# Changing a nanobody against a PilZ domain-containing protein

The target, a PilZ domain-containing protein from Sphingomonadaceae: MASRWRRRRVCELRAEGMAQMVALRDISGSGARLDTRHPPALGAQVELRHPHAGSIIARVSEIGEGEIRISFDRQEGSVAFALGAIAADMTRD

The starting nanobody, numbered sequentially: QVQLQESGGGLVQAGGSLRLSCAASGNTFNIFLMGWYRQAPGKERELVASIISGGSTFYADSVKGRFTISRDNAKNTVYLQMNSLKPEDTAVYYCAALKSDSDLSYFFNGDGQNYWGQGTQVTVSS

Predicted starting complex, target first:
């Protein structure tokens, strides 16, 4: 069944002195998966900016085809960010 | 099925306070997230505050320090204490709930069922 979620929320990813727009695919308290065609380097520190949930510092932990996984460092900050993203991207029937 | 009933809206002068309540009834097991959203005329609905079953909260920047969300699990009720109200807070406030077996230990991919209340009007006069 189709998700009741806003499809692929566009977020800003800042890395290596540059910014790009990415799509937020999935999120947890420990990380996120993002669609991008221009992955930062593995291990790079990045900042993910969600239009409604604020920003969080993370590191690139995995690079795949057309996507990356980033990991969050702080439990309280990462939990709040993930909750905000989940809640802000809920859709109405 | 889950039903959500908001209450506590009304007219208040700027600087005043209101407390919104949202009671959930029906099949209320595994409600992961409850939250408050608002929509002013001509604007998109926006998240105000949310809380998960473990007690973690999120607040929109525009309400931090002024609004407090809390949850009474025994009553399946979520509250929004709104202090220092501004005319910009004028909106219809909606309660929403997300039922999901997910928690924040795994990637949340949008699984679950969303439920929305009918809304309660909050009007803040200058």
């Amino acid at each position: 069944m189709a998700s009741r979620w806003r499809r692929r929320r566009v977020c800003e990813l800042r890395a290596e002195g540059m910014a790009q727009m990415v799509a937020l695919r999935d999120i947890s308290g420990s990380g996120a998966r993002l669609d991008t065609r221009h992955p930062p380097a593995l291990g790079a520190q990045v900042e993910l900016r969600h239009p409604h949930a604020g920003s969080i510092i993370a590191r690139v932990s995995e690079i795949g085809e057309g996507e990356i996984r980033i990991s969050f460092d702080r439990q309280e900050g990462s939990v709040a960010f993930a909750l905000g993203a989940i809640a802000a991207d809920m859709t109405r029937d | 099925q889950v039903q959500l009933q908001e209450s506590g809206g009304g007219l208040v002068q700027a600087g005043g306070s209101l407390r919104l309540s949202c009671a959930a009834s029906g099949n209320t097991f595994n409600i992961f997230l409850m939250g408050w959203y608002r929509q002013a005329p001509g604007k998109e609905r926006e998240l105000v505050a949310s809380i998960i079953s473990g007690g973690s909260t999120f607040y929109a920047d525009s309400v931090k320090g002024r609004f407090t969300i809390s949850r009474d699990n025994a009553k399946n009720t979520v509250y929004l204490q709104m202090n220092s109200l501004k005319p910009e807070d004028t909106a219809v406030y909606y309660c929403a709930a997300l039922k999901s077996d997910s928690d924040l230990s795994y990637f949340f991919n949008g699984d679950g069922q969303n439920y929305w209340g009918q809304g309660t009007q909050v009007t803040v006069s200058s």

All structures and binding changes here are computational predictions, not observations.

## Round 1

In the binder's CDR2 loop, Ser50 changes to Ile and Ile52 to Tyr. Both original residues rest against target Leu83. Predicted binding suffers greatly, and no reliable pose emerges. Two larger side chains may crowd the target helix, though neither is tested alone.

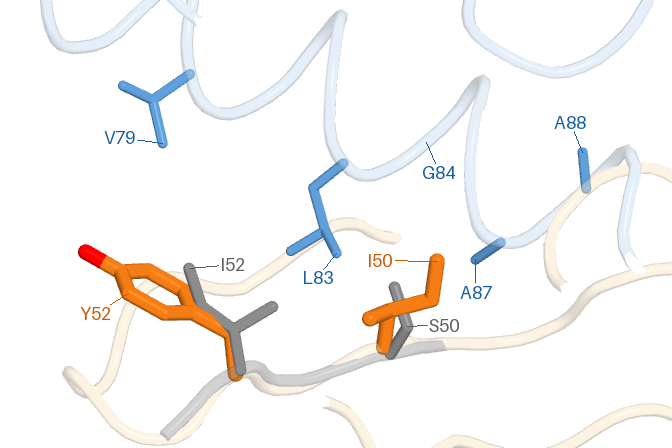
Ser50 to Ile and Ile52 to Tyr near target Leu83 and Ala87, with old side chains gray, new ones orange and target residues blue. In every panel, a dashed line is a polar contact in that particular model; the description keeps to bonds found in a majority of the models.

## Round 2

Binder Ser105, in CDR3 and without a steady target contact, changes to Arg. This is expected to weaken the complex severely. The variant cannot be placed with confidence, so contacts offer no explanation.

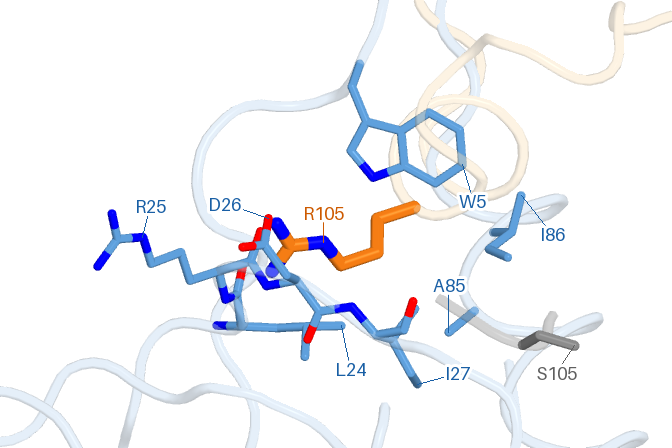
Ser105 to Arg, with target Trp5, Asp26 and Ile27.

## Round 3

The binder changes are Leu33 to Tyr and Phe58 to Gln. Leu33 touches target Leu83 and Ala87, while Phe58 covers target Ala53, Leu83 and Gly84. On this prediction, binding would be much weaker. No dependable pose results; plausibly, this nonpolar patch is a poor home for more polar side chains.

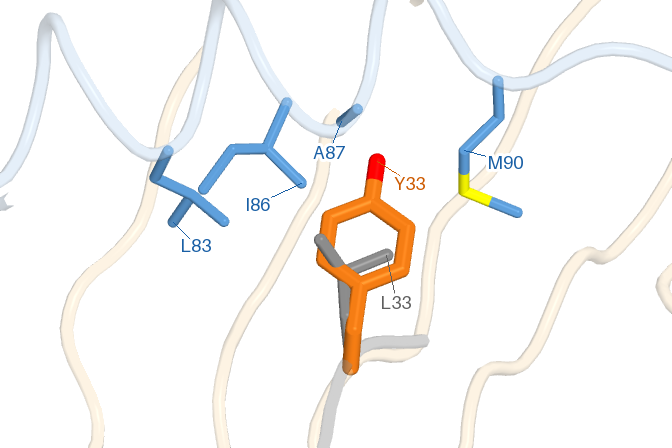
Leu33 to Tyr, with target Leu83, Ala87 and Met90.

## Round 4

Binder Ile52 changes to Leu and Asn114 to Arg. Ile52 meets target Leu83; Asn114 touches target Met90 and hydrogen-bonds to the Thr91 backbone. For this variant, predicted affinity rises, and both changes enter the baseline.

Leu52 keeps the Leu83 contact. Arg114 lies along target Met90 and Arg92 and hydrogen-bonds to their backbones, which may outweigh repulsion between the arginines. The pose also shifts: binder Tyr37 gains target Met90 and Thr91, and binder Tyr106 pairs backbones with target Ile27, while binder Leu104 releases target Gly29. Neither change can be credited alone.

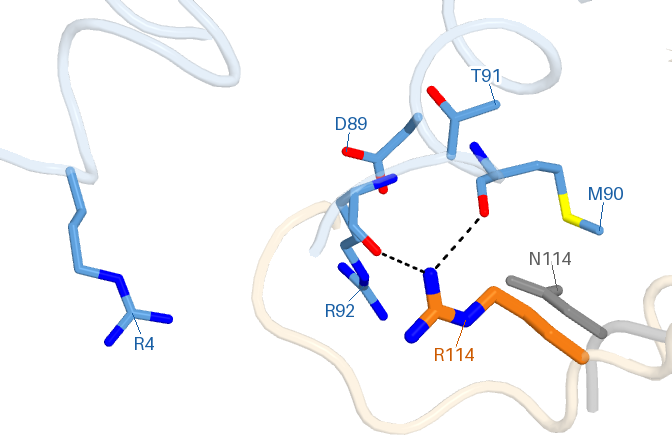
Asn114 to Arg, with target Met90, Thr91 and Arg92.

## Round 5

Binder Ser105, now grazing target Ile27 and Ser28, changes to Arg on the new baseline. As modelled, this appears to compromise binding badly. Again there is no trustworthy pose to interpret.

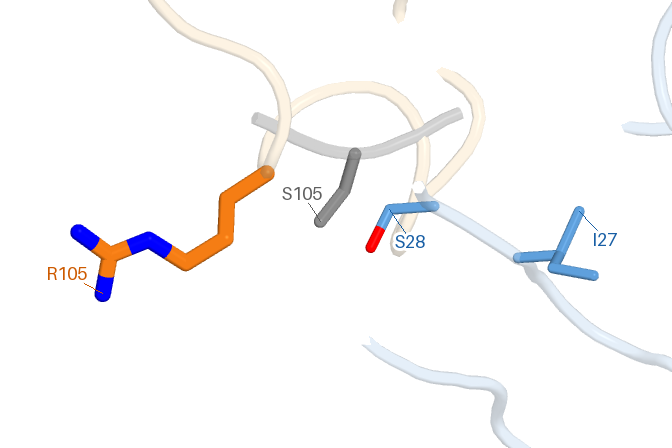
Ser105 to Arg beside target Ile27 and Ser28.

## Round 6

Binder Ile51, which skims target Leu83, changes to Asn. Binder Gly110, whose backbone hydrogen-bonds to target Arg92, changes to Met. With this pair, predicted binding suffers.

Met110 reaches target Leu24, Ile27 and Asp89, but Asn51 has no lasting contact and binder Arg114 stops packing against target Arg92. The added bulk may disturb CDR3, or a polar residue at 51 may unsettle the nanobody's own packing.

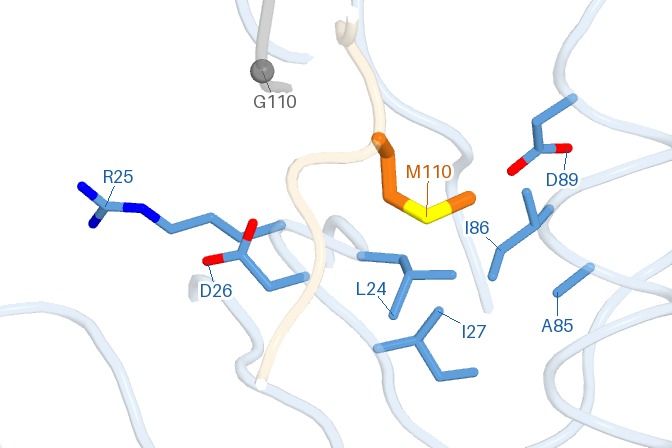
Gly110 to Met, with target Leu24, Ile27 and Asp89.

## Round 7

Binder Phe108 changes to Gly and Asn109 to Tyr. Phe108 nestles among target Arg9, Leu24 through Ile27, Ala85 and Asp89, and pairs backbones with Arg25. Asn109 hydrogen-bonds to target Arg9. The changes are expected to weaken the complex greatly.

In a shifted pose, Gly108 only brushes target Asp26, while Tyr109 takes over several of the phenylalanine's partners. A neighboring ring apparently cannot substitute, and glycine may also loosen the loop.

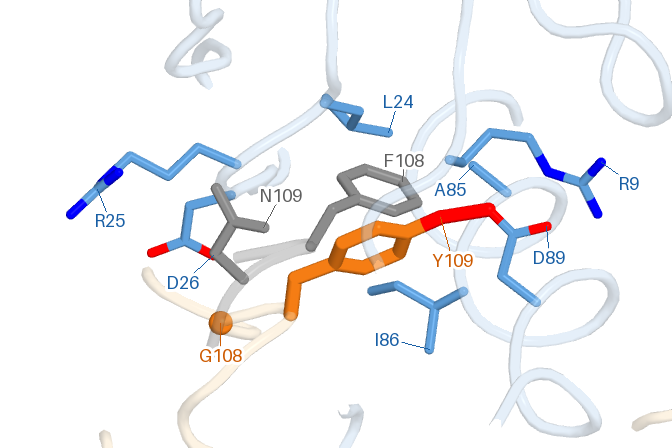
Phe108 to Gly and Asn109 to Tyr, with target Arg9, Leu24, Asp26 and Asp89.

## Round 8

Binder Lys99, without a steady target partner, changes to Glu. Binder Arg114, bonded to the backbones of target Met90 and Arg92, returns to Asn. On this prediction, binding would be far weaker, with no reliable pose. Losing arginine's reach may matter, but the starting design finds a pose with Asn114, so the charge reversal at 99 is also suspect.

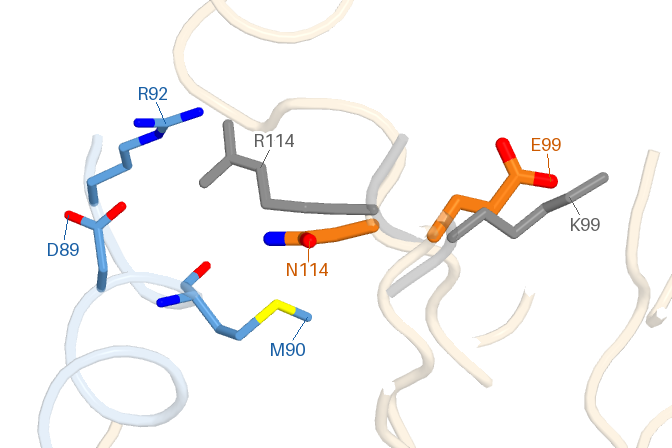
Lys99 to Glu and Arg114 to Asn, with target Asp89, Met90 and Arg92.

## Round 9

Binder Phe107, which leans on target Asp26, changes to His. Predicted affinity rises relative to the baseline, and His107 is carried forward.

Histidine touches the same residue, so the contacts alone do not explain the gain. A smaller, polar ring may simply be a better neighbor for a carboxylate.

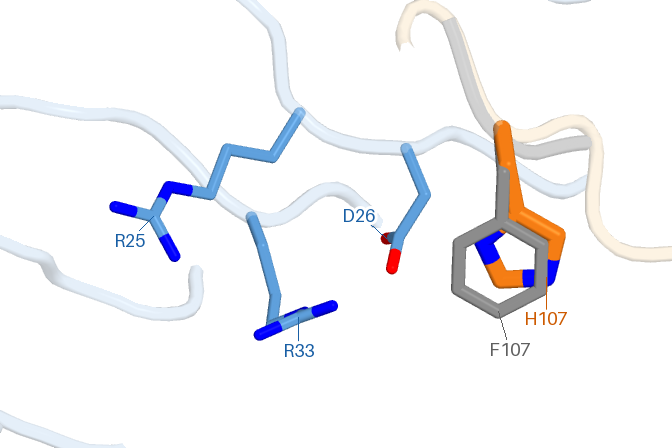
Phe107 to His, with target Arg25, Asp26 and Arg33.

## Round 10

Binder Ser50 changes to Thr and Ala96 to Leu. Ser50 lightly touches target Leu83 and Ala87, and Ala96 just reaches target Met90. In the model, the pair appears to compromise binding severely.

Leu96 presses on Met90 and binder Arg114 gains a salt bridge to target Asp89. However, binder Leu33, Tyr37 and Phe58 lose target Leu83, Thr91 and Ala53, respectively. Extra bulk seems to buy new contacts by prying established ones apart.

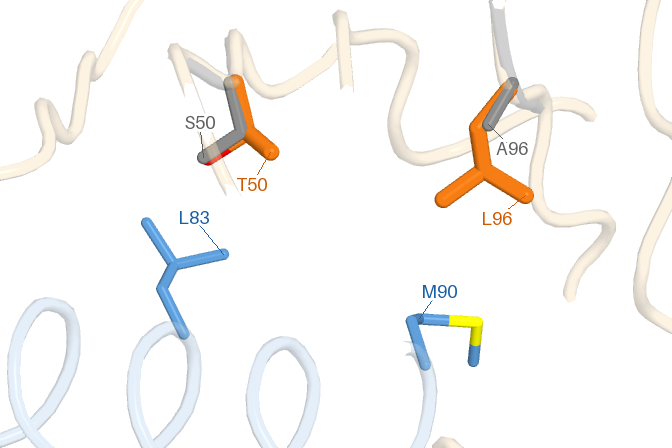
Ser50 to Thr and Ala96 to Leu, with target Leu83 and Met90.

## Round 11

Binder Phe32, which contacts target Ile86, changes to Leu, and binder Asp111, with no consistent target contact, changes to Asn. Predicted binding is essentially unaffected, and the baseline stays. Neither new residue engages the target steadily, suggesting that the Phe32 contact contributes little.

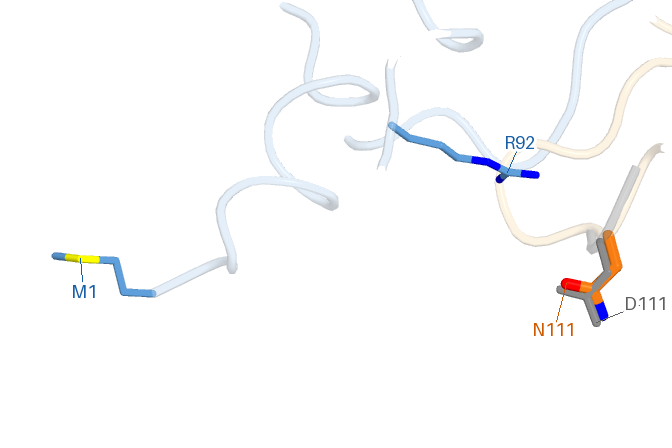
Asp111 to Asn, with target Met1 and Arg92.

## Round 12

Binder Leu52 changes to Gly and Phe58 to Tyr. Both originals sit against target Leu83, with Phe58 also meeting target Ala53 and Gly84. The pair is expected to weaken the complex.

Tyr58 keeps Gly84 and hydrogen-bonds to the backbone of target His52, but leaves Leu83, which Gly52 scarcely reaches. The new bond probably cannot repay the lost hydrophobic cover.

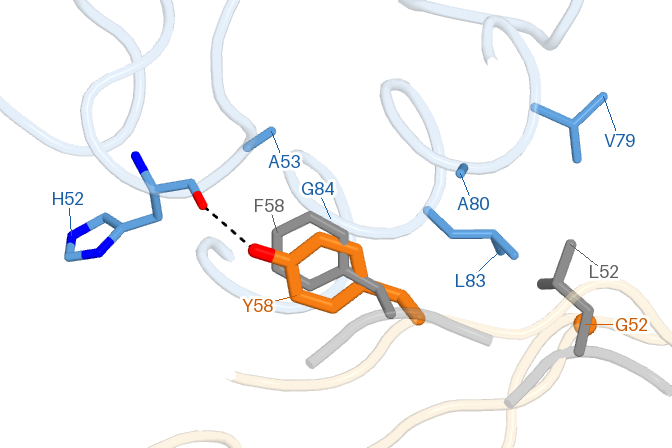
Leu52 to Gly and Phe58 to Tyr, with target His52, Leu83 and Gly84.

## Round 13

Binder Ser105, still grazing target Ile27 and Ser28, changes to Arg, while binder Gly112, without a stable target contact, changes to Asp. On this prediction, binding would be stronger, and both join the baseline.

Arg105 lies against target Asp26 and Ser28 and forms a salt bridge with Asp26, despite the nearby positive charge of target Arg69. Asp112 finds no steady partner. Since Arg105 fares badly in rounds 2 and 5, its value probably depends on context, with Asp112, His107 or both helping the loop accommodate it.

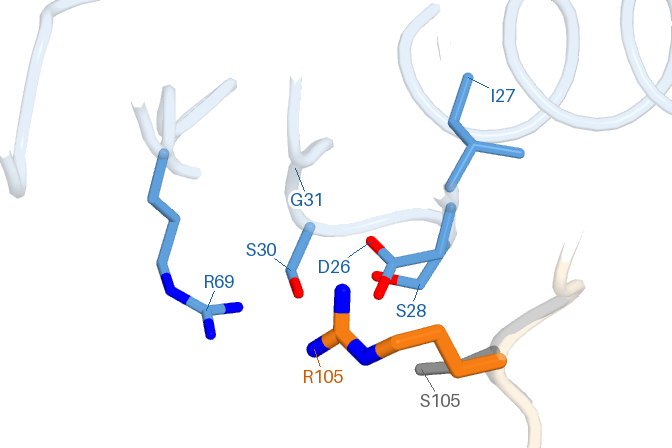
Ser105 to Arg, with target Asp26, Ser28 and Arg69.

## Round 14

Binder Ala96, at the edge of target Met90, changes to Thr, and binder Tyr106 to Asp. Tyr106 pairs backbones with target Ile27, rests on target Ile86 and Asp89, and hydrogen-bonds to Asp89. For this variant, predicted affinity falls steeply.

The binder adopts a different pose in which neither new residue holds the target. Aspartate removes the ring and would bring negative charge near Asp89, a likely cost, though Thr96 may contribute.

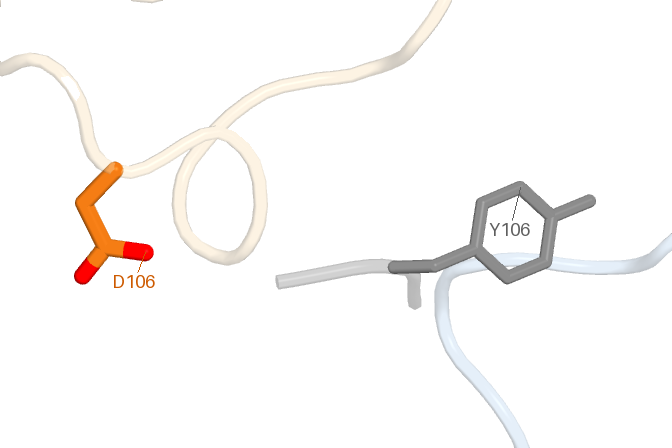
Tyr106 to Asp, with no target residue close enough to draw.

## Round 15

Binder Tyr106 changes to Phe and Phe108 to Ile. Both original residues link the target strand around Ile27 with Asp89 on the helix. As computed, the changes appear to compromise binding heavily, leaving no credible pose. Hydrophobicity alone seems insufficient: the hydroxyl at 106, the flat ring at 108 or both may be needed.

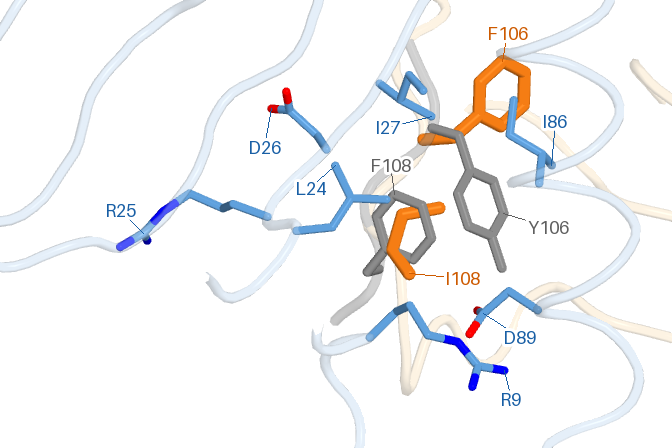
Tyr106 to Phe and Phe108 to Ile, with target Leu24, Ile27, Ile86 and Asp89.

## Round 16

Binder Arg105, salt-bridged to target Asp26, changes to Gly, and binder Asn109, now without a steady target contact, changes to Ser. Predicted binding suffers greatly.

Gly105 merely brushes target Ile27 and Ser28, as Ser109 does target Arg9 and Arg25. The lost salt bridge and a floppier loop are plausible causes, although the two changes are not separated.

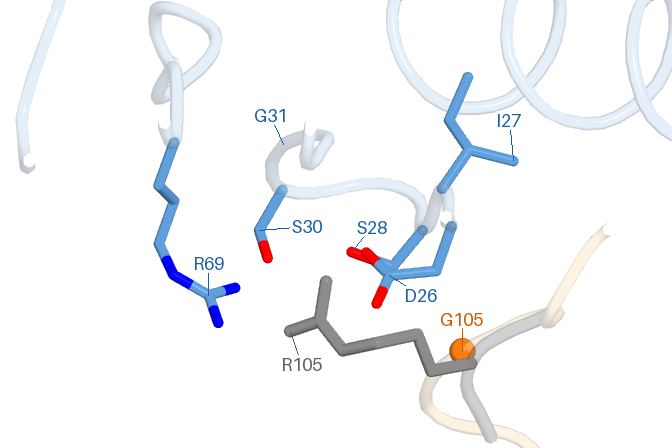
Arg105 to Gly, with target Asp26, Ser28 and Arg69.

## What the predictions favor

The best design comes from round 13 and is predicted to bind far better than the start. It carries Ile52 to Leu, Ser105 to Arg, Phe107 to His, Gly112 to Asp and Asn114 to Arg.

Its sequence: QVQLQESGGGLVQAGGSLRLSCAASGNTFNIFLMGWYRQAPGKERELVASILSGGSTFYADSVKGRFTISRDNAKNTVYLQMNSLKPEDTAVYYCAALKSDSDLRYHFNGDDQRYWGQGTQVTVSS

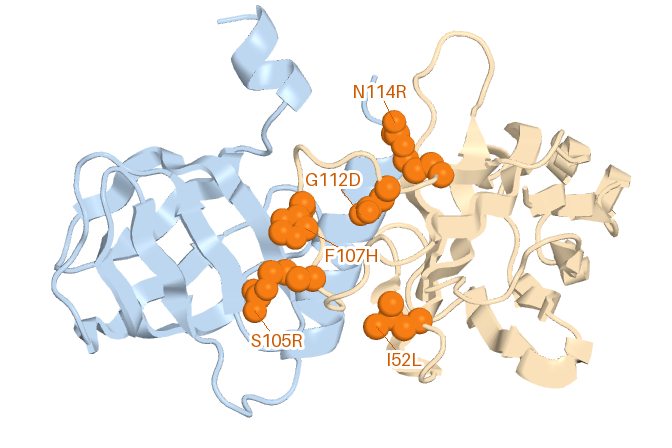
The final complex, with the target pale blue, the binder pale orange and side chains that differ from the start as orange spheres.

Along the target helix from Leu83 to Thr91, the predictions favor hydrophobic and aromatic cover from binder Leu33, Tyr37, Leu47, Leu52, Phe58, Leu98 and Trp116, with small residues at 50 and 96. At the helix end, they favor a long hydrogen-bond donor such as binder Arg114 reaching the target backbone.

At the target strand around Asp26, they favor binder Tyr106 and Phe108, whose backbones pair with the strand while their rings pack toward the helix. Target Asp26 appears to prefer His over Phe at binder position 107, and Arg105 is favored only in the design that also has His107 and Asp112.

The predictions argue against stripping the rings at 106 and 108, uncovering target Leu83, or adding bulk that displaces existing contacts. Most of these lessons come from paired changes, so they are firmer for patches than for single residues.